# Reading an antibody interface on a Rhododendron ACT-like domain

The antibody Fv studied here covered a patch on an ACT-like domain-containing protein from Rhododendron griersonianum. This surface comprised a helix rich in charged residues, the loop and strand following it, and a neighbouring strand, loop and helix. All structures and effects on binding were computed, so they are plausible estimates rather than measurements.

Target sequence: MAEKQVTPGQEAVMGSKPNKVLDAMMHRRKELRCWFFLPERHDLIIFLAAFSSRWDISFCHYHRQGETTGATLLIGIQVAGTKKDEFWDHVKKLGYEYTVID

Starting Fv: VH: EVQLVESGGGLVQPGGSLRLSCAASGFTISSNDMHWVRQAPGKGLEWVAYINASSGSTSYADSVKGRFTISADTSKNTAYLQMNSLRAEDTAVYYCAREGEGVPYSLAYWGQGTLVTVSS VL: DIQMTQSPSSLSASVGDRVTITCRASQSIRHRLAWYQQKPGKAPKLLIYSARRLQSGVPSRFSGSRSGTDFTLTISSLQPEDFATYYCQQFLGIDTPLTFGQGTKVEIK

A model of the two together, with the target as the first chain:
């Protein structure tokens, strides 16, 4: 399955509206975002192969930072609250350095 | 600041039992994996076990499976190592350790260790 | 199981020397290797994680590298405080998620 950019539809939800928009945004807070550090070029394919069949990726941005320093991968994931512990356990077992974004 | 303080070490006879404690401060163990690593006198490091206190997920080295149990009490912010059926080769300094933030399975924080001696 | 073979088991060096320590994995573990320093009577200290990433507060004379299943810790100019035992550690074992190498003692010449 090809990796896809998921940006246009999600931008529409960010419109400025009264209390109903705030409620929608709080409900959508089940989206988790992480930076991952991928030390080597082939890590992207390994990461996505292990990750994409289990978790619903809503946003993915890959940026190679330089010749010798590896790459960063920003991912947004839709994870039900009941699955958050399972999700973080899987992230840990992948073994890549990560930073949680709130 | 992150601190780990081990306790519960001592002298015990072969076949005996002992419970080690690792009191954590400066962070909550419910958000972190906790490890036990041991070192026999004059020898290298040997990983023993880990627990994710939030999920309850655990793992053990083959040398201790079935004899040792790692657990956590999140209300006391403390991890434990229950050691049963102790053998002379379990004699070691036992360290409690925590992983670095966002750095799986790399142990950035360590206690000072507690000595367990298994001897007749 | 993944075996970590660390070499040499000991070495003697002088202040200012360039020191290299090697760790070989029995199968591919990619970047999943850390290096620790331990002084007598003290807990280990994390130096390098993910094969090449320097832990916060660790002097830049320490570096890590990888070539296939061979990993190297380098101290570019040995200092008096660097006389210690060094361990590598992997975490890609199915039955045992963490395994340490047997250690390398760096002694004053």
């Amino acid at each position: 399955m090809a990796e896809k950019q998921v940006t246009p539809g999600q931008e529409a939800v960010m419109g400025s509206k009264p209390n109903k928009v705030l409620d929608a945004m709080m409900h959508r807070r089940k989206e988790l975002r992480c930076w991952f550090f991928l030390p080597e070029r082939h890590d992207l394919i390994i990461f996505l192969a292990a990750f994409s069949s289990r978790w619903d990726i809503s946003f993915c941005h890959y940026h190679r930072q330089g010749e010798t320093t590896g790459a960063t991968l920003l991912i947004g994931i839709q994870v039900a609250g009941t699955k958050k512990d399972e999700f973080w356990d899987h992230v840990k077992k992948l073994g890549y350095e990560y930073t949680v974004i709130d | 600041e992150v601190q780990l303080v081990e306790s519960g070490g001592g002298l015990v006879q072969p076949g005996g039992s002992l419970r080690l404690s690792c009191a954590a401060s400066g962070f909550t163990i419910s958000s972190n994996d906790m490890h036990w690593v041991r070192q026999a006198p004059g020898k290298g490091l040997e990983w023993v076990a880990y627990i994710n206190a939030s999920s309850g997920s655990t793992s053990y080295a083959d040398s201790v499976k079935g004899r040792f149990t790692i657990s956590a009490d999140t209300s006391k912010n403390t991890a434990y190592l229950q050691m049963n059926s102790l053998r002379a080769e379990d004699t070691a300094v036992y360290y409690c350790a925590r992983e670095g933030e966002g750095v799986p399975y790399s142990l950035a924080y360590w206690g000072q260790g507690t000595l367990v001696t298994v001897s007749s | 199981d993944i075996q970590m073979t660390q070499s040499p088991s000991s070495l003697s060096a002088s202040v200012g020397d360039r020191v290299t320590i090697t760790c070989r994995a029995s199968q591919s573990i990619r970047h999943r290797l850390a290096w620790y320093q331990q002084k007598p009577g003290k807990a280990p200290k994390l130096l390098i994680y993910s094969a090449r990433r320097l832990q916060s507060g660790v002097p830049s004379r320490f570096s890590g590298s990888r070539s296939g299943t061979d990993f190297t810790l380098t101290i570019s100019s040995l200092q008096p405080e660097d006389f210690a035992t060094y361990y590598c550690q992997q975490f890609l074992g199915i039955d045992t998620p963490l395994t340490f190498g047997q250690g390398t003692k760096v002694e004053i010449k």

Numbering runs sequentially along each chain, and residues without a VH or VL label belong to the target. In the starting model, VH lay against Asp85 and Lys92 on the charged helix and reached Tyr98 on the strand. VL covered Glu97 and extended over Phe37, Pro39, Glu40 and Ile46. Each candidate was built on, and compared with, the reference: the best design up to that point.

## 1. VH p.Val103Pro

The candidate carrying VH p.Val103Pro underperformed in silico by a wide margin. VH Val103, in CDR-H3, had only grazed Glu97, yet with proline the Fv could not be placed reliably. Proline removes a backbone NH and restricts rotation, so it may have distorted the loop.

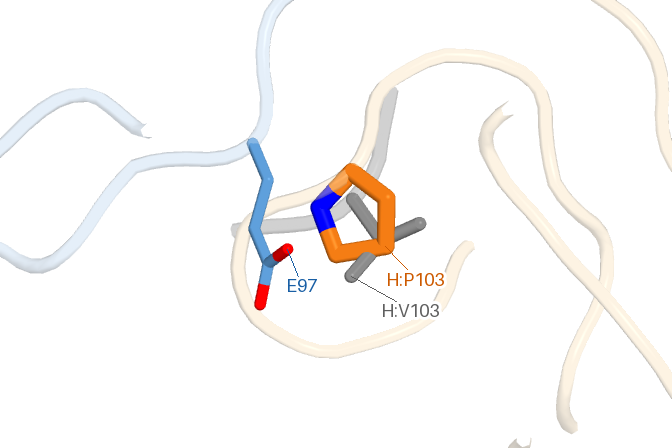
VH p.Val103Pro is overlaid on the earlier pose near Glu97, with the old side chain gray, the new one orange and target residues blue. Here and below, any dashes link polar atoms that lie close in one sampled model; the description keeps to bonds found in a majority of the models.

## 2. VH p.Gly102Lys

With VH p.Gly102Lys, the Fv heavily underperformed the reference in silico. VH Gly102 had joined CDR-H3 to Tyr98 through a hydrogen bond between backbones, and the lysine candidate had no dependable binding geometry. Such bonds require the chains to approach closely, which a side chain could have hindered.

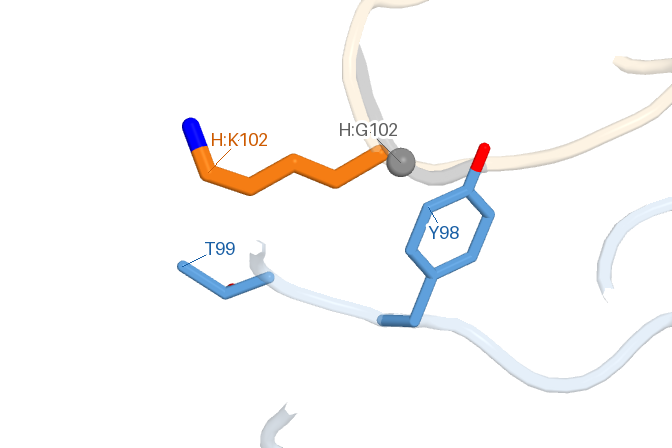
VH p.Gly102Lys is shown with Tyr98 and Thr99.

## 3. VH p.Glu99Leu + p.Pro104Thr

VH p.Glu99Leu + p.Pro104Thr underperformed severely in silico. In CDR-H3, VH Glu99 had formed a salt bridge with Lys92, while VH Pro104 had rested against Lys92, Gly95 and Tyr98. Leucine cannot pair with a charge, and threonine lacks proline's rigid ring. Either loss might explain the uncertain placement that followed.

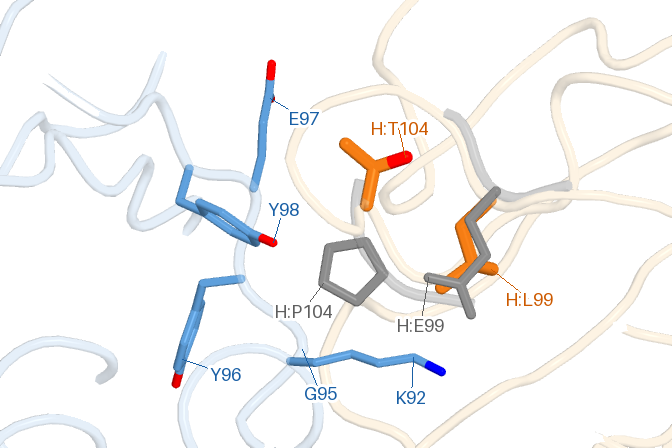
VH p.Glu99Leu + p.Pro104Thr is overlaid on the earlier pose beside Lys92, Gly95 and Tyr98.

## 4. VH p.Ser54Asn + p.Gly102Arg

The pair VH p.Ser54Asn + p.Gly102Arg underperformed in silico. It altered both the CDR-H2 serine that had hydrogen-bonded to Asp85 and the glycine beside Tyr98, and no convincing complex emerged. Crowding at VH 102 was again plausible, although it was not isolated. The contacts did not reveal why the decline was smaller than with lysine.

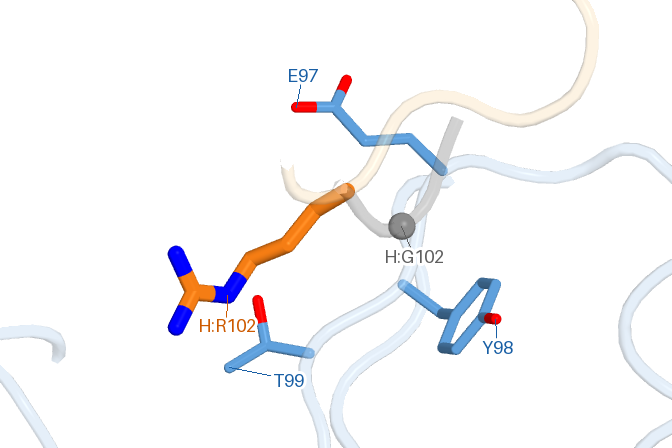
VH p.Ser54Asn + p.Gly102Arg is viewed at the arginine, with Glu97, Tyr98 and Thr99.

## 5. VL p.Arg53Gly

VL p.Arg53Gly produced a candidate that greatly underperformed in silico. The CDR-L2 arginine had lain against Phe37 and formed a salt bridge with Glu97. Arginine suits such a mixed surface because its long side chain can cover an aromatic ring while its tip pairs with an acid. Glycine offered neither, which probably explained why the docking became unreliable.

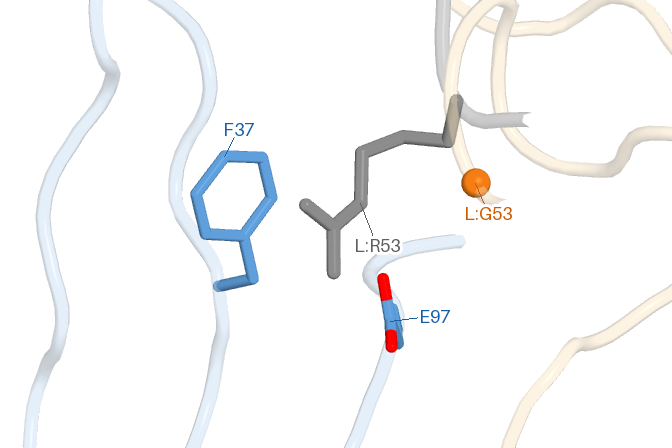
VL p.Arg53Gly is shown with Phe37 and Glu97.

## 6. VH p.Gly102Ser + p.Val103Thr

In silico, VH p.Gly102Ser + p.Val103Thr underperformed by a large margin. The original residues had supplied the backbone bond to Tyr98 and a faint contact with Glu97, and their replacements gave no trustworthy arrangement. Even serine may have disturbed the close approach, although the polar threonine could also have contributed.

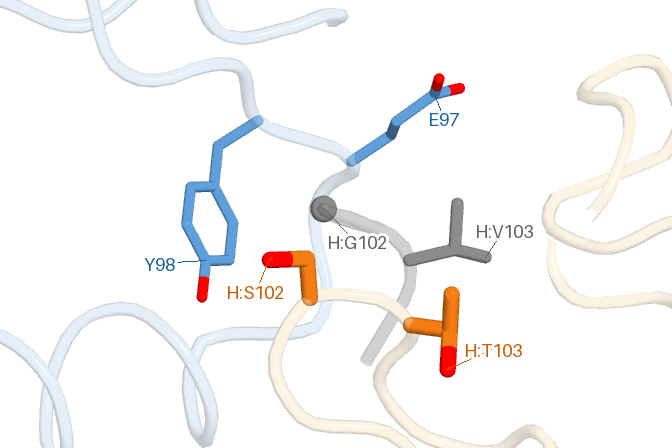
VH p.Gly102Ser + p.Val103Thr is shown with Glu97 and Tyr98.

## 7. VH p.Pro104Gln + VL p.His31Phe

Combining VH p.Pro104Gln + VL p.His31Phe made the Fv underperform sharply in silico. VL His31, in CDR-L1, had contacted Pro39 and Tyr96 and hydrogen-bonded to the Gly95 backbone. Phenylalanine retained a ring but could not make that bond, while glutamine replaced the compact proline with a flexible polar chain. The complex was poorly defined, and the two effects could not be separated.

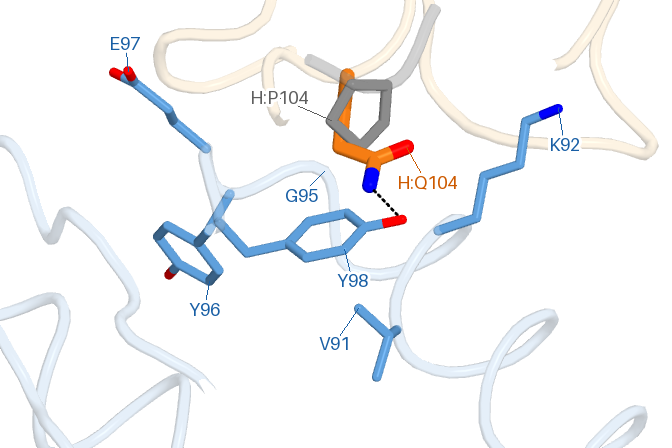
VH p.Pro104Gln is shown with target residues including Lys92, Gly95 and Tyr98.

## 8. VH p.Ser55Ile + VL p.Tyr49Lys

VH p.Ser55Ile + VL p.Tyr49Lys outperformed the reference in silico. In CDR-H2, VH Ser55 had made no consistent contact, whereas isoleucine lay against Asp85 and Asp89. At framework position VL 49, lysine kept the tyrosine's packing against Glu97 and exchanged its hydrogen bond for a salt bridge. Elsewhere, VH Asn52 gained a hydrogen bond to Asp89, VH Ser54 settled against Asp85, and VH Pro104 reached Tyr96.

Fuller coverage of the helix and better charge pairing were both plausible causes, but neither substitution was tested alone. Both were carried forward in the new reference.

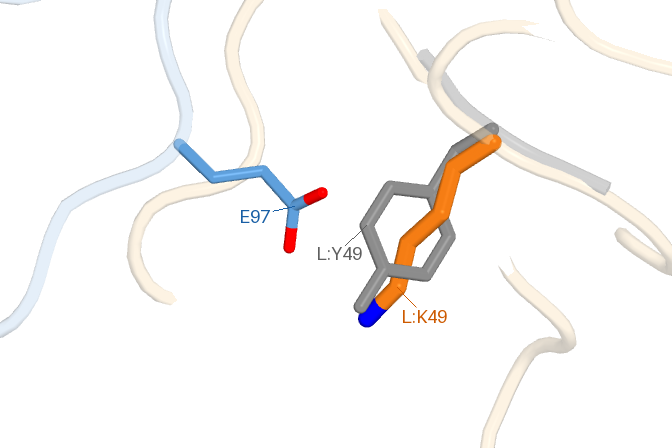
VL p.Tyr49Lys is shown with Glu97.

## 9. VH p.Ser54Tyr + VL p.Ser50Tyr

The candidate with VH p.Ser54Tyr + VL p.Ser50Tyr underperformed in silico. VH Tyr54 kept the contact with Asp85 and added a hydrogen bond. In CDR-L2, VL Ser50 had merely brushed Glu97, whereas tyrosine covered Pro39, Gly95, Tyr96 and Glu97 and hydrogen-bonded to the backbones of Gly95 and Glu97. VL Arg32 also gained contact with Gly95.

However, VH Ile55 lost Asp85 and VH Pro104 lost Tyr96. The rings may have displaced useful packing, a reminder that additional contacts need not improve a design.

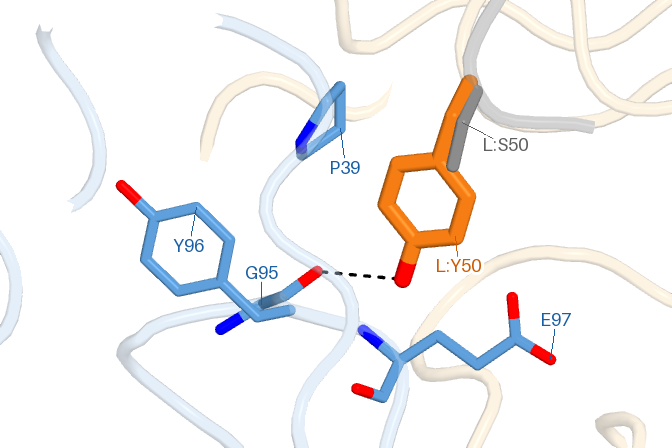
VL p.Ser50Tyr is shown with Pro39, Gly95, Tyr96 and Glu97, the old binder overlaid on the new pose.

## 10. VH p.Ser57Thr + p.Pro104Phe

VH p.Ser57Thr + p.Pro104Phe drastically underperformed in silico. VH Ser57, in CDR-H2, had hydrogen-bonded to Lys93, and VH Pro104 had nestled among Lys92, Gly95, Tyr96 and Tyr98. The candidate's position on the target was uncertain. Threonine kept a hydroxyl, so suspicion fell on the proline, whose shape or rigidity may have mattered. Every replacement of it fared badly, though always alongside another substitution.

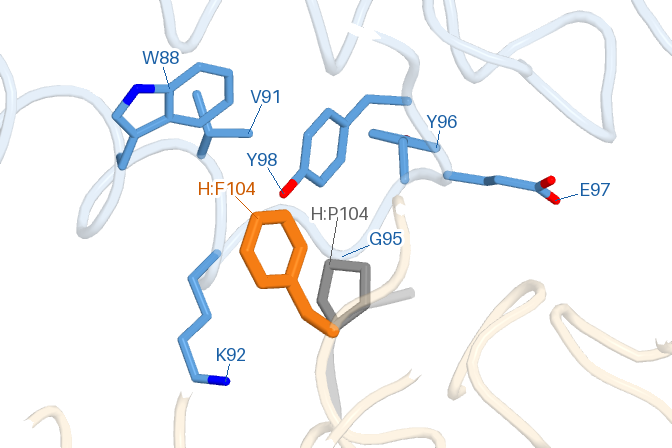
VH p.Pro104Phe is shown with target residues including Lys92, Gly95, Tyr96 and Tyr98.

## 11. VH p.Asn52Gly

VH p.Asn52Gly performed about as well as the reference in silico. Glycine gave up the CDR-H2 hydrogen bond to Asp89, while VH Ser54 gained contacts with Trp88 and Asp89. The bond therefore appeared dispensable, perhaps because nearby packing compensated. The reference kept its asparagine.

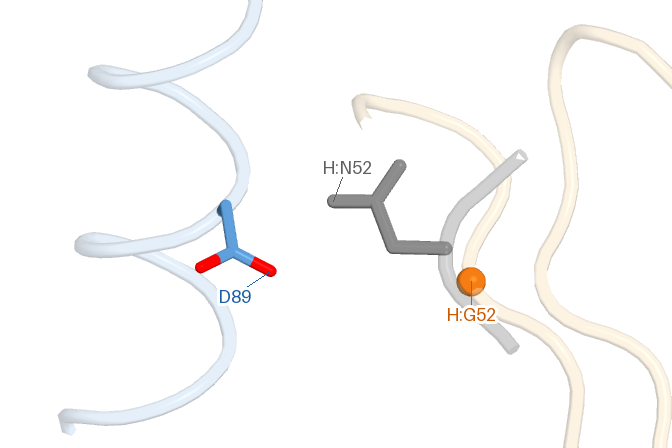
VH p.Asn52Gly is shown with Asp89.

## 12. VH p.Gly102Val

With VH p.Gly102Val, the candidate underperformed badly in silico. The glycine's backbone bond to Tyr98 gave way to an unresolved interface. Long, small polar and branched replacements had now all accompanied declines, suggesting a need for glycine's minimal size or unusual backbone freedom.

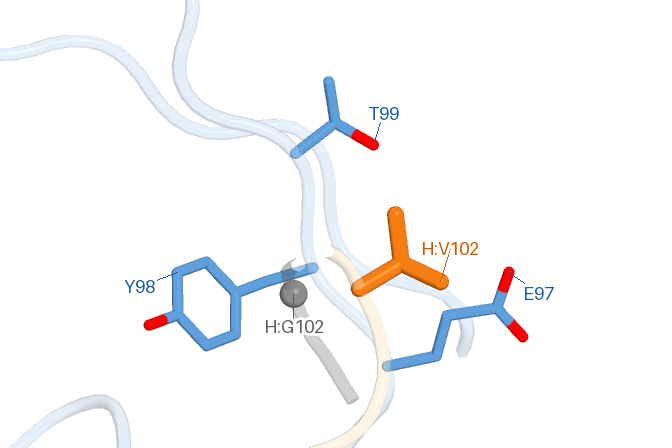
VH p.Gly102Val is shown with Glu97, Tyr98 and Thr99.

## 13. VH p.Ser31Thr + p.Asn52Phe

The combination VH p.Ser31Thr + p.Asn52Phe underperformed in silico. Neither serine nor threonine at VH 31, in CDR-H1, contacted the target consistently. VH Phe52 replaced the hydrogen bond to Asp89 with simple packing. Because glycine had been tolerated there, losing the bond seemed an insufficient explanation. A bulky nonpolar ring against a carboxylate was a likelier cost, though the threonine could not be excluded.

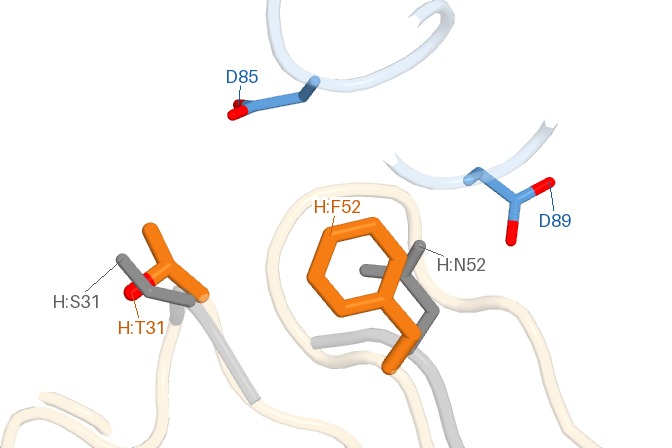
VH p.Ser31Thr + p.Asn52Phe is shown with Asp85 and Asp89.

## 14. VH p.Ser31Gly

In silico, VH p.Ser31Gly left performance essentially unchanged. Where serine had lacked a steady partner, the glycine backbone hydrogen-bonded to Lys92. Meanwhile, VH Asp33 lost its salt bridge to that lysine, and VL Arg53 lost its packing against Glu97. Gains and losses may have cancelled, and the substitution was not retained.

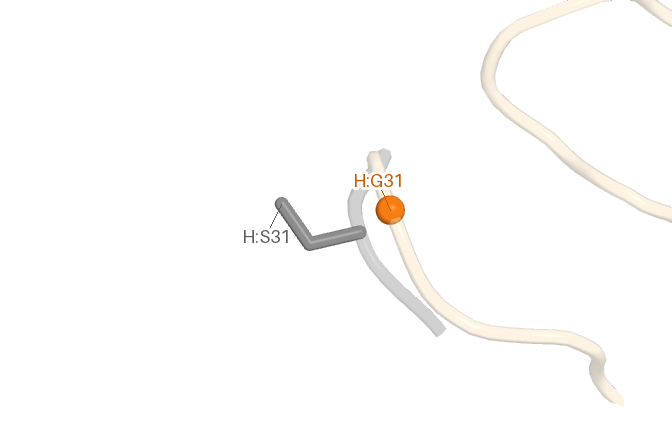
VH p.Ser31Gly is shown with no target residue near enough to draw.

## 15. VH p.Tyr105Arg

VH p.Tyr105Arg outperformed the reference in silico and was kept. The CDR-H3 tyrosine had pressed against Lys92 and Lys93, whereas arginine only skimmed them. These contacts did not explain the gain, since packing diminished and a positive charge was introduced near two lysines. An indirect effect on the loop was possible.

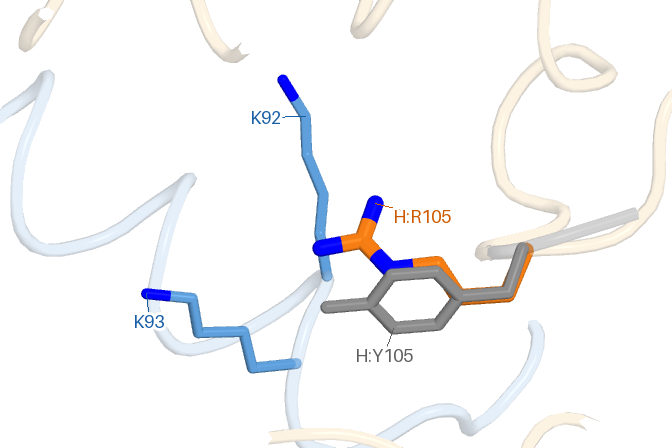
VH p.Tyr105Arg is shown with Lys92 and Lys93.

## What the predictions favored

The best design carried VH p.Ser55Ile + VH p.Tyr105Arg + VL p.Tyr49Lys. It far outperformed the starting Fv in silico, although its predicted interface was only moderately confident.

Final Fv: VH: EVQLVESGGGLVQPGGSLRLSCAASGFTISSNDMHWVRQAPGKGLEWVAYINASIGSTSYADSVKGRFTISADTSKNTAYLQMNSLRAEDTAVYYCAREGEGVPRSLAYWGQGTLVTVSS VL: DIQMTQSPSSLSASVGDRVTITCRASQSIRHRLAWYQQKPGKAPKLLIKSARRLQSGVPSRFSGSRSGTDFTLTISSLQPEDFATYYCQQFLGIDTPLTFGQGTKVEIK

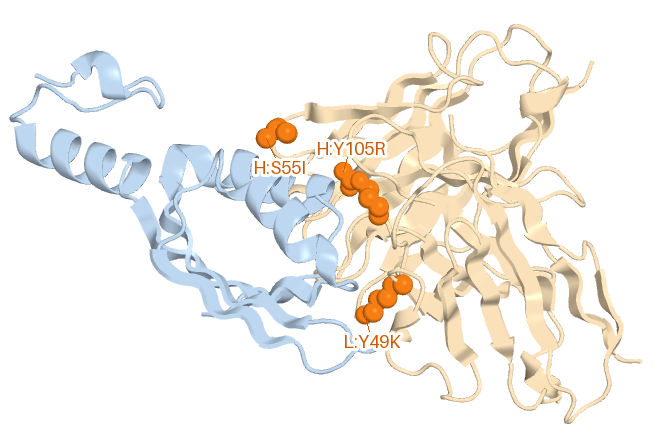
The final complex shows the target in pale blue and the binder in pale orange, with side chains that differ from the start as orange spheres.

The predictions favored a closely fitted CDR-H3, with VH Gly102 bonded to the Tyr98 backbone, VH Val103 beside Glu97 and VH Pro104 against Lys92, Gly95, Tyr96 and Tyr98. Around it, they favored complementary charges: VL Arg53 spanning Phe37 and Glu97, and VL Lys49 also pairing with Glu97. VL Arg66 paired with Glu40 and VH Asp33 with Lys92, although neither was varied and VH Asp33 also lay near the like-charged Asp89.

Along the helix, the preferred design had a small residue at VH 54, hydrophobic bulk at VH 55 and arginine at VH 105, while VH 52 accepted asparagine or glycine. The clearest things to avoid were a side chain at VH 102, proline at VH 103 and loss of VL Arg53. On evidence from paired substitutions only, the predictions also discouraged replacing VH Glu99, VH Pro104 or VL His31, and adding aromatic rings at VH 52, VH 54 or VL 50.